# Reading an antibody interface on the laf2 SWIRM domain

The starting design is an antibody Fv that sits across helices and loops of the SWIRM domain of laf2, from Schizosaccharomyces pombe. Every structure and change in binding described here is computed, not measured at the bench.

Target sequence: LKAEWKGPPLDLSDDPYRDLLHPAELHLASTLRLPCLIYLDNKKRIFAEWHHRRQQGLTFRKTDAQRASRVDVNKASRLWKAFHEVGFFDD

Starting design: VH: QVQLQQWGAGLLKPSETLSLTCAVYGGSLSNAIWSWIRQPPGKGLEWIGEILGGELTLYNPSLKSRVTMSVDTSKNQFSLKVSSVTAADTAVYFCARSESGGVGMRVWGKGTTVTVSS VL: QSVLTQPPSASGTPGQRVSISCSGSSSNIGVKSVWWYQQLPGTAPKLLIFKNNKRPSGVPDRFSGSKSGTSASLAISGLRSEDEADYYCAARDFIRLAVVFGTGTKVTVL

Predicted starting complex, target first:
């Protein structure tokens, strides 16, 4: 795992929603210091924007994910990159 | 021991809004997942959506445009609305509670039969 | 539509072993735990298996689950007449942000 975020990761051991995350997502959320609920909210926003743009025949880029997110631009970019690298936006 | 009691109107006309309520006894709405599931006559289970801790809602993408879920923390209740109903929405509707730790929907309401007339 | 695929029916005589398959994808069963629910006629579903192969308190050990790749299986050993029911698998889907249910299998005891 390549966590380059500055500062210590957030301990999510007792997060009541941790089991909704894939283990890789839990690591990502921890690295970005996102509680599981905040992580899921922003994943929902990014995927909703991806789906909307796909229905319109538009491409989906990092800046589109940043605009859909409610976290800072750097965290949104890392979320987009993580989702893109595992193929979630492939079609 | 958590128990769920559900209610709502059972007979609707097309285009009306389905409204169901589920009351939670013996537990808090926080730190758990509250779900709605439906089952058309003779068909399988369909997950409608869930509320995480009274804050975040997740909806079945095929129903998302017509579904709203909400929480009333003062009454310890959660609710489902499905707008613009058709005969395809005829089903038994269940509320359910999932515990943390991946256990799944352990506690279920008894179901509410909803019929949408033609 | 993203559902998990199950055979529509399965049958056996009392005492036999019956297995029910559940086929999913890399976005659900391939990466997340599988649940199994039993539904007796006219009742709400009952949790039978969680985390692929664990039984809640009160579920007999003749019910067992397993998972391999993007598929899962429920086995009922020592089949009894009270096991006649519908059985559904379920899992979370990370792309859809949803729970997906299997198509359901009706088990008949002959």
């Amino acid at each position: 795992l390549k966590a380059e975020w500055k500062g210590p990761p957030l301990d999510l051991s007792d997060d009541p929603y941790r089991d909704l995350l894939h283990p890789a997502e839990l690591h990502l959320a921890s690295t970005l210091r996102l509680p599981c609920l905040i992580y899921l909210d922003n994943k929902k926003r990014i995927f909703a924007e991806w789906h909307h743009r796909r229905q319109q025949g538009l491409t989906f880029r990092k800046t589109d994910a940043q605009r859909a997110s409610r976290v800072d631009v750097n965290k949104a970019s890392r979320l987009w990159k993580a989702f893109h690298e595992v193929g979630f936006f492939d079609d | 021991q958590v128990q769920l009691q559900q209610w709502g109107a059972g007979l609707l006309k097309p285009s009306e809004t389905l409204s169901l309520t589920c009351a939670v006894y013996g537990g808090s709405l926080s730190n758990a997942i509250w779900s709605w599931i439906r089952q058309p006559p003779g068909k399988g289970l369909e997950w409608i959506g869930e509320i995480l801790g009274g804050e975040l809602t997740l909806y079945n993408p095929s129903l998302k445009s017509r579904v709203t879920m909400s929480v009333d923390t003062s009454k310890n209740q959660f609710s489902l609305k499905v707008s613009s109903v058709t005969a395809a929405d005829t089903a038994v509707y269940f509320c359910a509670r999932s515990e943390s730790g991946g256990v799944g929907m352990r506690v279920w309401g008894k179901g509410t039969t909803v019929t949408v007339s033609s | 539509q993203s559902v998990l695929t199950q055979p529509p029916s399965a049958s056996g005589t009392p005492g036999q072993r019956v297995s029910i398959s559940c086929s999913g994808s890399s976005s659900n069963i391939g990466v997340k735990s599988v649940w199994w629910y039993q539904q007796l006629p006219g009742t709400a579903p009952k949790l039978l298996i969680f985390k692929n192969n664990k039984r809640p308190s009160g579920v007999p050990d003749r019910f067992s689950g397993s998972k391999s790749g993007t598929s899962a299986s429920l086995a009922i050993s020592g089949l009894r007449s009270e096991d006649e029911a519908d059985y559904y698998c379920a899992a979370r889907d990370f792309i859809r942000l949803a729970v997906v249910f299997g198509t359901g299998t009706k088990v008949t005891v002959l």

H: and L: mark the binder's heavy and light chains, and residues without a prefix belong to the target. Numbering runs sequentially along each chain.

H:I33 and H:L52 rest against Y17, while H:L56 covers L37, L40 and D41. The backbones of H:G53 and H:T57 hydrogen-bond to Y17 and K44, respectively. From the light chain, L:R92 meets L20, L:F94 and L:I95 share F88, and L:L97 lies along K43 and K44. Each variant is made from, and compared with, the best design so far, called the working design.

## 1. H:L58F/H:G101R

Should H:L58F/H:G101R be considered a gain-of-binding variant? Yes, it is predicted to gain binding, and it becomes the working design.

In CDR-H2, leucine only grazes K44, whereas the broader phenylalanine lies against L40 and K44. In CDR-H3, glycine hardly reaches D19, but arginine forms a salt bridge with it and contacts P16 and the like-charged R18. Hydrogen bonds from H:G102 to D19 and from L:K32 to D19 and L21 disappear. Added packing and charge pairing may both help, though neither mutation is tested alone here.

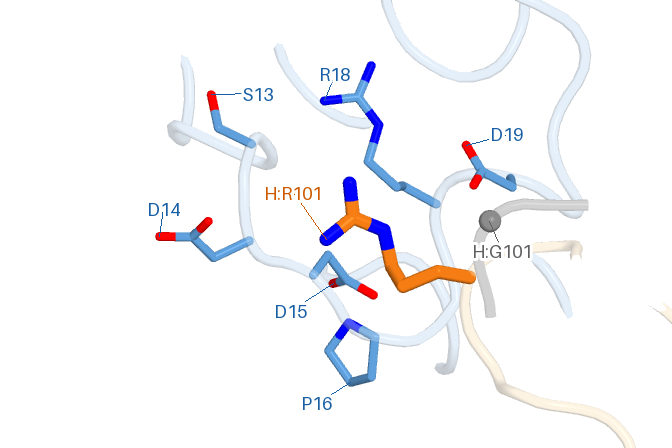
H:G101R beside P16, R18 and D19, with the old side chain gray, the new one orange and target residues blue. Dashes in these pictures mark polar contacts in a single prediction; the description keeps to bonds found in a majority of the models.

## 2. L:L97M

Does L:L97M bring about stronger binding than that of the working design? No, predicted binding is about the same, and leucine stays.

Both hydrophobic side chains touch K43, K44 and F47 from this CDR-L3 position, which may explain the tie. Nearby, L:I95 gains F47 and W50, while H:T57 loses a hydrogen bond to K44.

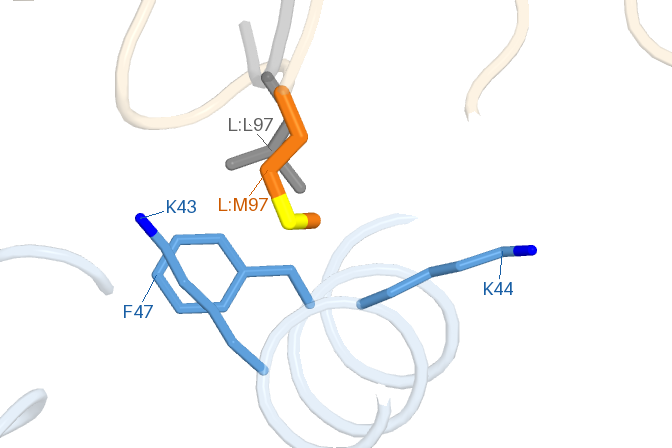
L:L97M beside K43, K44 and F47.

## 3. H:F58Y/L:I95M

Would H:F58Y/L:I95M tighten or loosen the grip on the target? Loosen it greatly, by prediction, so neither mutation is kept.

Beforehand, H:F58 contacts L40 and K44, and L:I95 in CDR-L3 contacts F88. Tyrosine adds a polar hydroxyl, and methionine replaces a branched side chain with a flexible one. Either could disturb packing, but the variant cannot be placed reliably enough to tell.

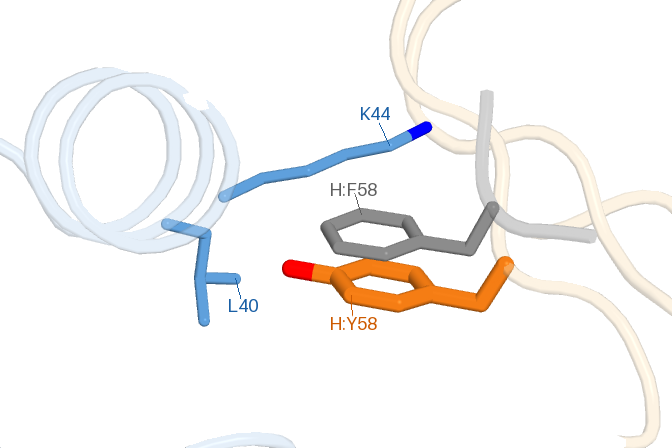
H:F58Y with L40 and K44.

## 4. H:N31D

Is complex formation favoured or disfavoured by H:N31D? Neither; modelled formation is essentially unaffected, and asparagine stays.

This CDR-H1 residue gives up its contact with P16 and, as aspartate, merely brushes Y17. H:R101 gains hydrogen bonds to the backbone of S13, D14 and D15, without an evident net benefit.

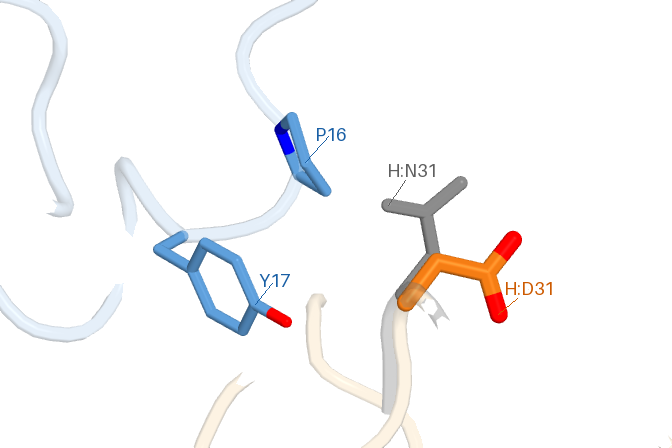
H:N31D near P16 and Y17.

## 5. H:R101N

Does H:R101N count as a gain-of-binding variant? No, it is predicted to be neutral, so arginine remains.

Asparagine loses the D19 salt bridge and the packing against P16 and R18, but also removes a positive charge beside R18. These effects may cancel. The salt bridge therefore looks dispensable, a caution against crediting it with the first variant's gain.

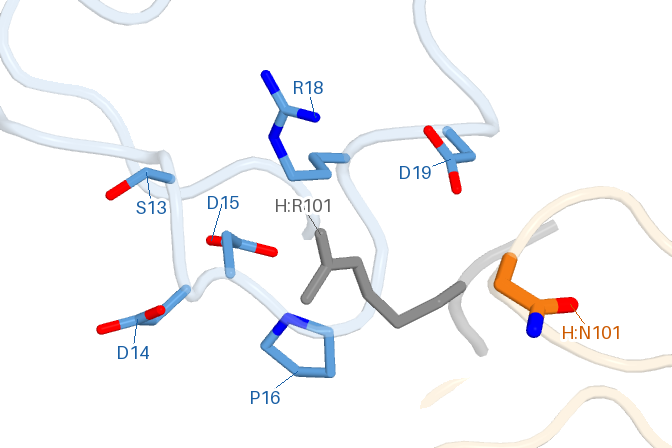
H:R101N beside P16, R18 and D19.

## 6. H:S100A/L:L97M

Does H:S100A/L:L97M strengthen binding? No, computed binding roughly matches the working design, which stands.

Without serine's hydroxyl, H:A100 in CDR-H3 cannot hydrogen-bond to the P16 backbone, though it still touches P16 and Y17. L:M97 retains only K43 of leucine's three partners. L:K32 trades a bond to the L20 backbone for bonds to D19 and L21, perhaps compensating.

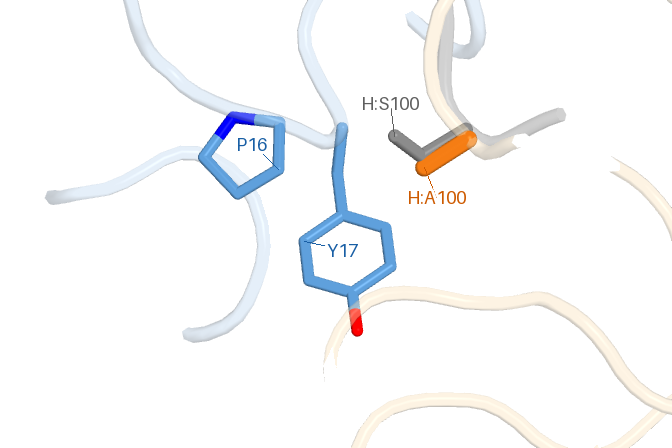
H:S100A next to P16 and Y17.

## 7. H:S100A/L:R96G

Would H:S100A/L:R96G tighten or loosen the hold? Tighten it slightly in the model, and both mutations carry forward.

Alanine again gives up the hydrogen bond, now touching only P16. Neither L:R96 nor L:G96 has a steady target contact, yet their neighbours shift: L:I95 gains F47, and L:L97 exchanges K43 for L40. Glycine may let CDR-L3 settle differently, although its effect is not isolated.

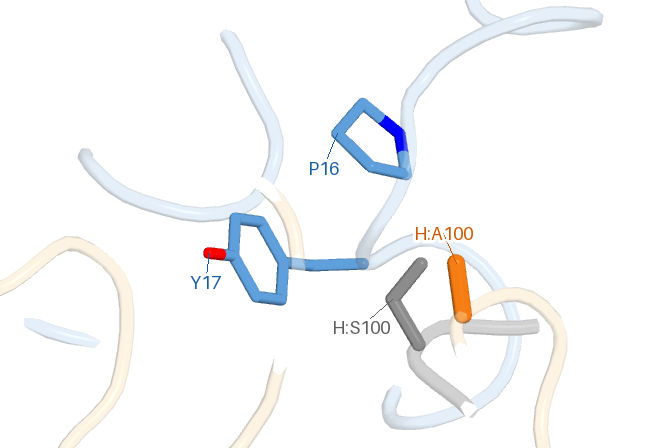
H:S100A with P16 and Y17.

## 8. L:K32H

Is the complex favoured or disfavoured by L:K32H? Neither, according to the prediction, and the working design keeps lysine.

In CDR-L1, lysine hydrogen-bonds to the L20 backbone, whereas the shorter histidine only skims L20 and H22. Packing elsewhere is both gained and lost, with H:F58 reaching L40 and H:L52 leaving L20. The lysine's bond appears replaceable.

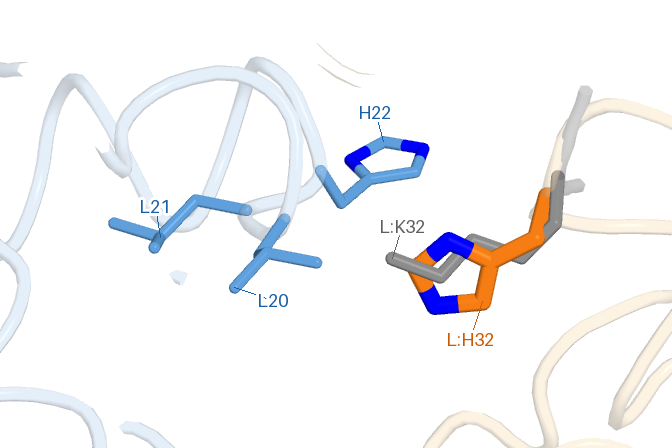
L:K32H beside L20, L21 and H22.

## 9. H:N31D/L:K32H

Should the pair H:N31D/L:K32H be considered a gain-of-binding variant? No, its expected effect is neutral, and it is set aside.

H:D31 loses P16 and finds no steady partner, while L:H32 again lacks the bond to L20. H:R101 adds hydrogen bonds to the D14 and P16 backbones. Two mutations that are neutral separately show no sign of cooperating.

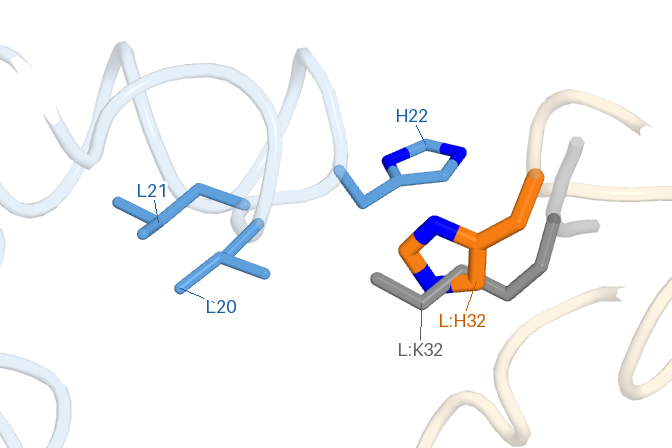
L:K32H near L20, L21 and H22.

## 10. H:A32K

Does H:A32K bring about stronger binding? Yes, slightly stronger binding is predicted, and lysine joins the working design.

This CDR-H1 position hydrogen-bonds to Y17 through its backbone with either side chain, and H:L52 loses contact with L20. The contacts do not explain the gain.

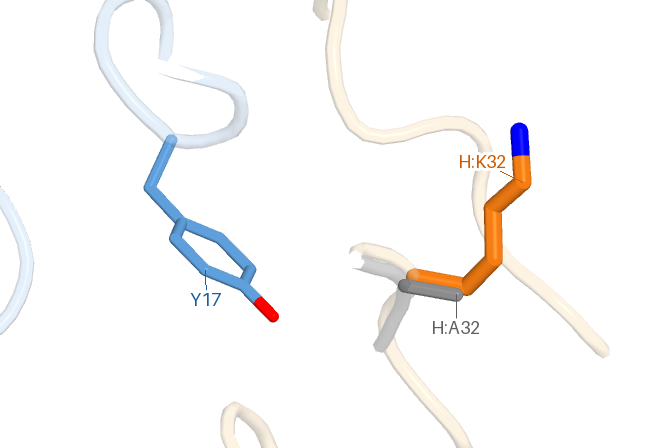
H:A32K next to Y17.

## 11. L:K32L

Would L:K32L tighten or loosen the grip? Tighten it a little, as modelled, so leucine is adopted.

Lysine's hydrogen bond to the L20 backbone gives way to packing against H22, whose ring can accommodate a nonpolar neighbour. H:G102 also recovers its backbone bond to D19, while H:A100 slips from P16. The benefit could be local or could come from that wider adjustment.

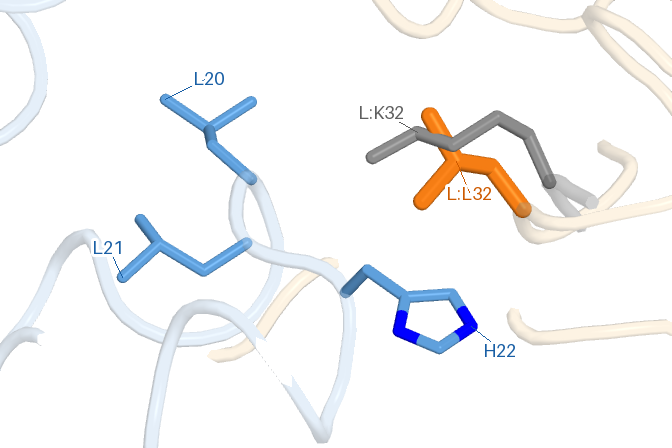
L:K32L beside L20, L21 and H22.

## 12. H:T57Q

Is complex formation favoured or disfavoured by H:T57Q? Probably disfavoured, the prediction suggests, and threonine stays.

In CDR-H2, threonine hydrogen-bonds to K44 through both backbone and side chain. The longer glutamine keeps only the backbone bond. Losing the other with no compensating attraction to K44 may be the cost, despite new contacts elsewhere with S13, Y17 and D19.

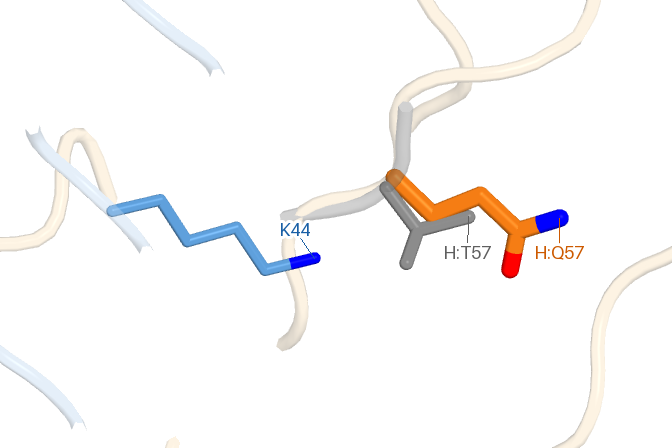
H:T57Q next to K44.

## 13. H:F58Q/H:A100F

Is H:F58Q/H:A100F a gain-of-binding variant? No, it suffers a large predicted loss and is dropped.

H:F58 lies against K44, which glutamine scarcely reaches. H:F100 makes fuller contact with P16 than alanine does. Removing a ring from lysine's hydrocarbon stem may hurt, as may adding bulk to CDR-H3, and this variant cannot separate the two.

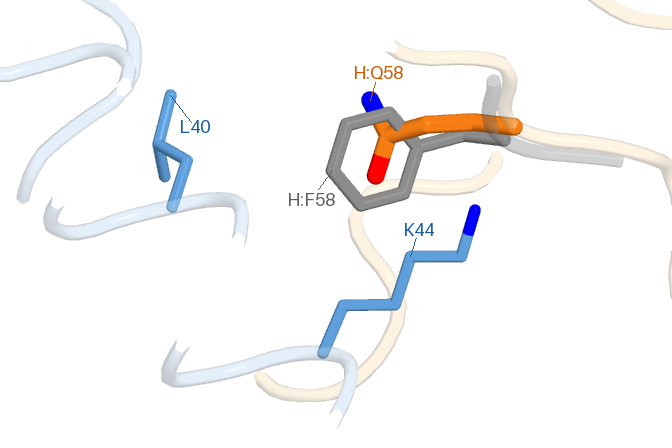
H:F58Q with L40 and K44.

## 14. H:N31F/H:K32L

Does H:N31F/H:K32L give stronger binding than the working design? No, computed binding is about level, and neither mutation is retained.

Phenylalanine only brushes P16 and Y17, where asparagine rests on P16. H:L32 preserves the backbone bond to Y17, while H:G102 loses its bond to D19. The extra hydrophobic surface in CDR-H1 seems to find little to cover.

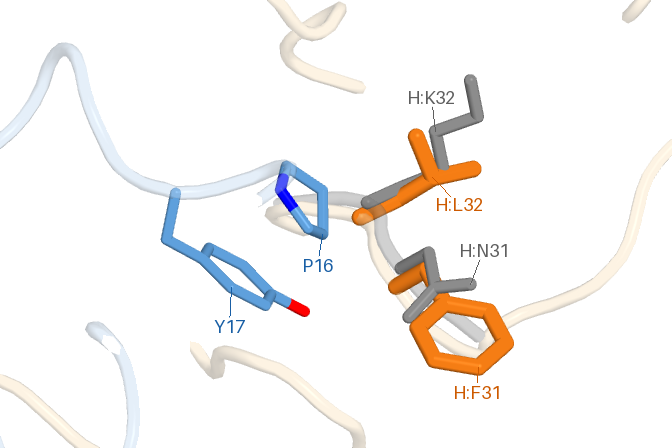
H:N31F/H:K32L near P16 and Y17.

## 15. H:K32W/L:L97V

Would H:K32W/L:L97V tighten or loosen the hold on the target? Loosen it, by prediction, leaving the working design unchanged.

With tryptophan, the backbone bond to Y17 disappears, as does the packing of neighbouring H:I33 on that ring. The shorter L:V97 touches K43 instead of L40. Crowding near Y17 and reduced reach in CDR-L3 are both plausible causes.

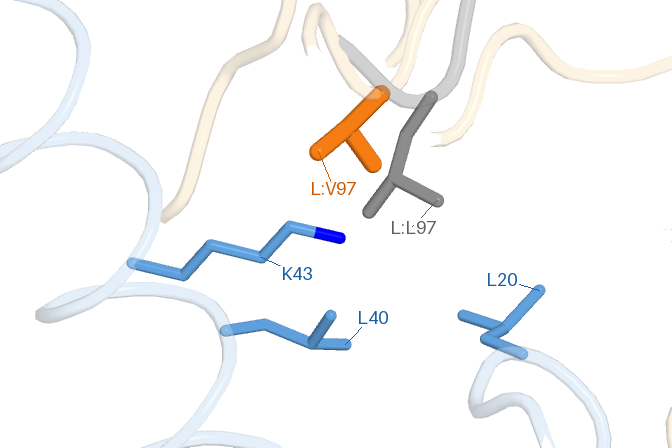
L:L97V with L20, L40 and K43.

## 16. H:T57E

Is the complex favoured or disfavoured by H:T57E? Neither; predicted formation hardly changes, and threonine remains.

Like glutamine, glutamate keeps only the backbone bond to K44. Its negative charge near that lysine may offset the missing side-chain bond, although no salt bridge appears. H:A100 also regains P16.

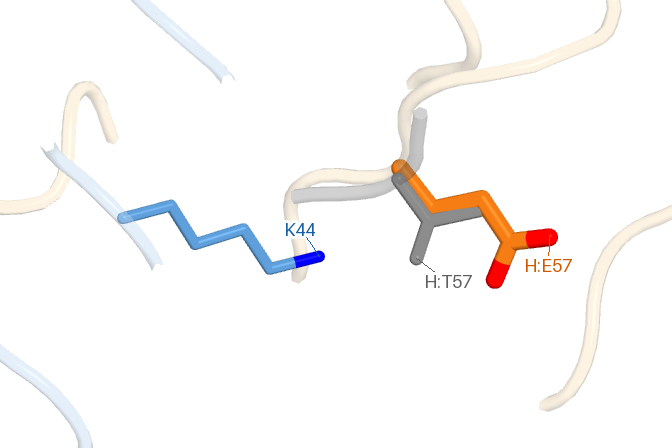
H:T57E beside K44.

## 17. H:L56W/L:I95M

Should H:L56W/L:I95M be considered a gain-of-binding variant? No, predicted binding falls sharply, and both mutations are discarded.

In the working design, H:L56 in CDR-H2 fits against L37, L40 and D41, and L:I95 against F47 and F88. The variant's placement is too uncertain to assign new contacts. Tryptophan may be too large for this helix face, but L:I95M also features in variant 3's steep loss, so both are suspect.

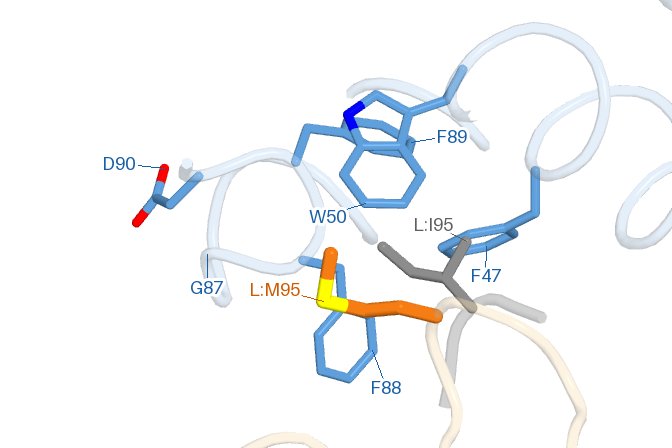
L:I95M near F47, W50 and F88, with the old binder laid onto the new pose.

## 18. L:L32H/L:L97M

Does L:L32H/L:L97M bring about stronger binding? Yes, modelled binding is slightly stronger, and both mutations are kept.

Histidine only grazes L20 and H22, giving up leucine's closer contact with H22. Methionine keeps L40 and extends to L20. That bridge is absent from the earlier, neutral L:L97M variants, so it may help in this setting, though the gain belongs to the pair.

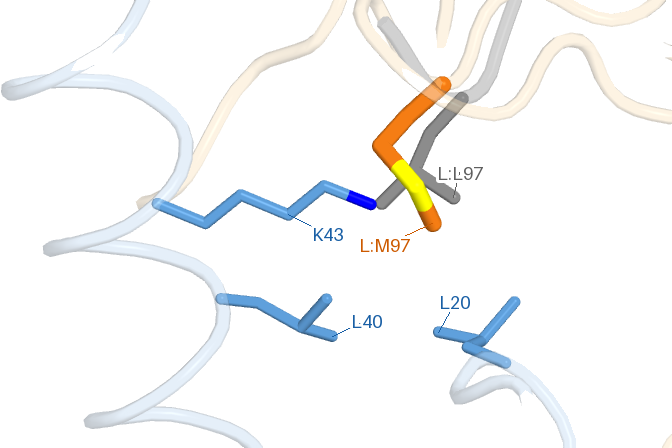
L:L97M with L20, L40 and K43.

## The resulting design

Variant 18 is the best overall, carrying H:A32K/H:L58F/H:S100A/H:G101R/L:K32H/L:R96G/L:L97M relative to the start. Its predicted binding is far better than the starting design's, with moderate confidence in the modelled interface.

Final design: VH: QVQLQQWGAGLLKPSETLSLTCAVYGGSLSNKIWSWIRQPPGKGLEWIGEILGGELTFYNPSLKSRVTMSVDTSKNQFSLKVSSVTAADTAVYFCARSEARGVGMRVWGKGTTVTVSS VL: QSVLTQPPSASGTPGQRVSISCSGSSSNIGVHSVWWYQQLPGTAPKLLIFKNNKRPSGVPDRFSGSKSGTSASLAISGLRSEDEADYYCAARDFIGMAVVFGTGTKVTVL

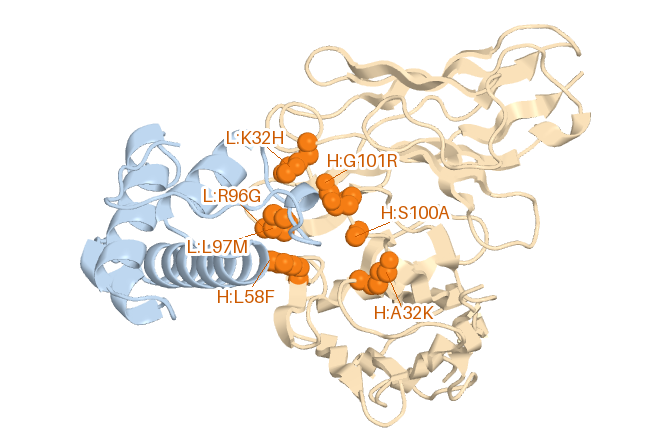
The whole final complex, with the target pale blue, the binder pale orange and side chains that differ from the start as orange spheres.

## What this target wants

The predictions favour hydrophobic side chains along the target's helical surface: leucine at H:56 against L37 and L40, phenylalanine at H:58 against K44, and isoleucine at L:95 against F47 and F88. L:F94 also covers F88, and methionine at L:97 can span L20 and L40 in the final setting, beside glycine at L:96.

Y17 is held by H:I33 and H:L52, neither of which is varied, and by backbone bonds from H:K32 and H:G53. Threonine at H:57 bonds twice to K44, with glutamate tolerated. H:R101 and L:K51 form salt bridges with D19, although asparagine serves about as well at H:101, and L:32 accepts several kinds of side chain.

The predictions argue against replacing H:F58 or L:I95, shortening L:97 to valine, or placing large aromatics at H:32, H:56 or H:100, though each warning rests on paired mutations. Glutamine at H:57 is probably also best avoided.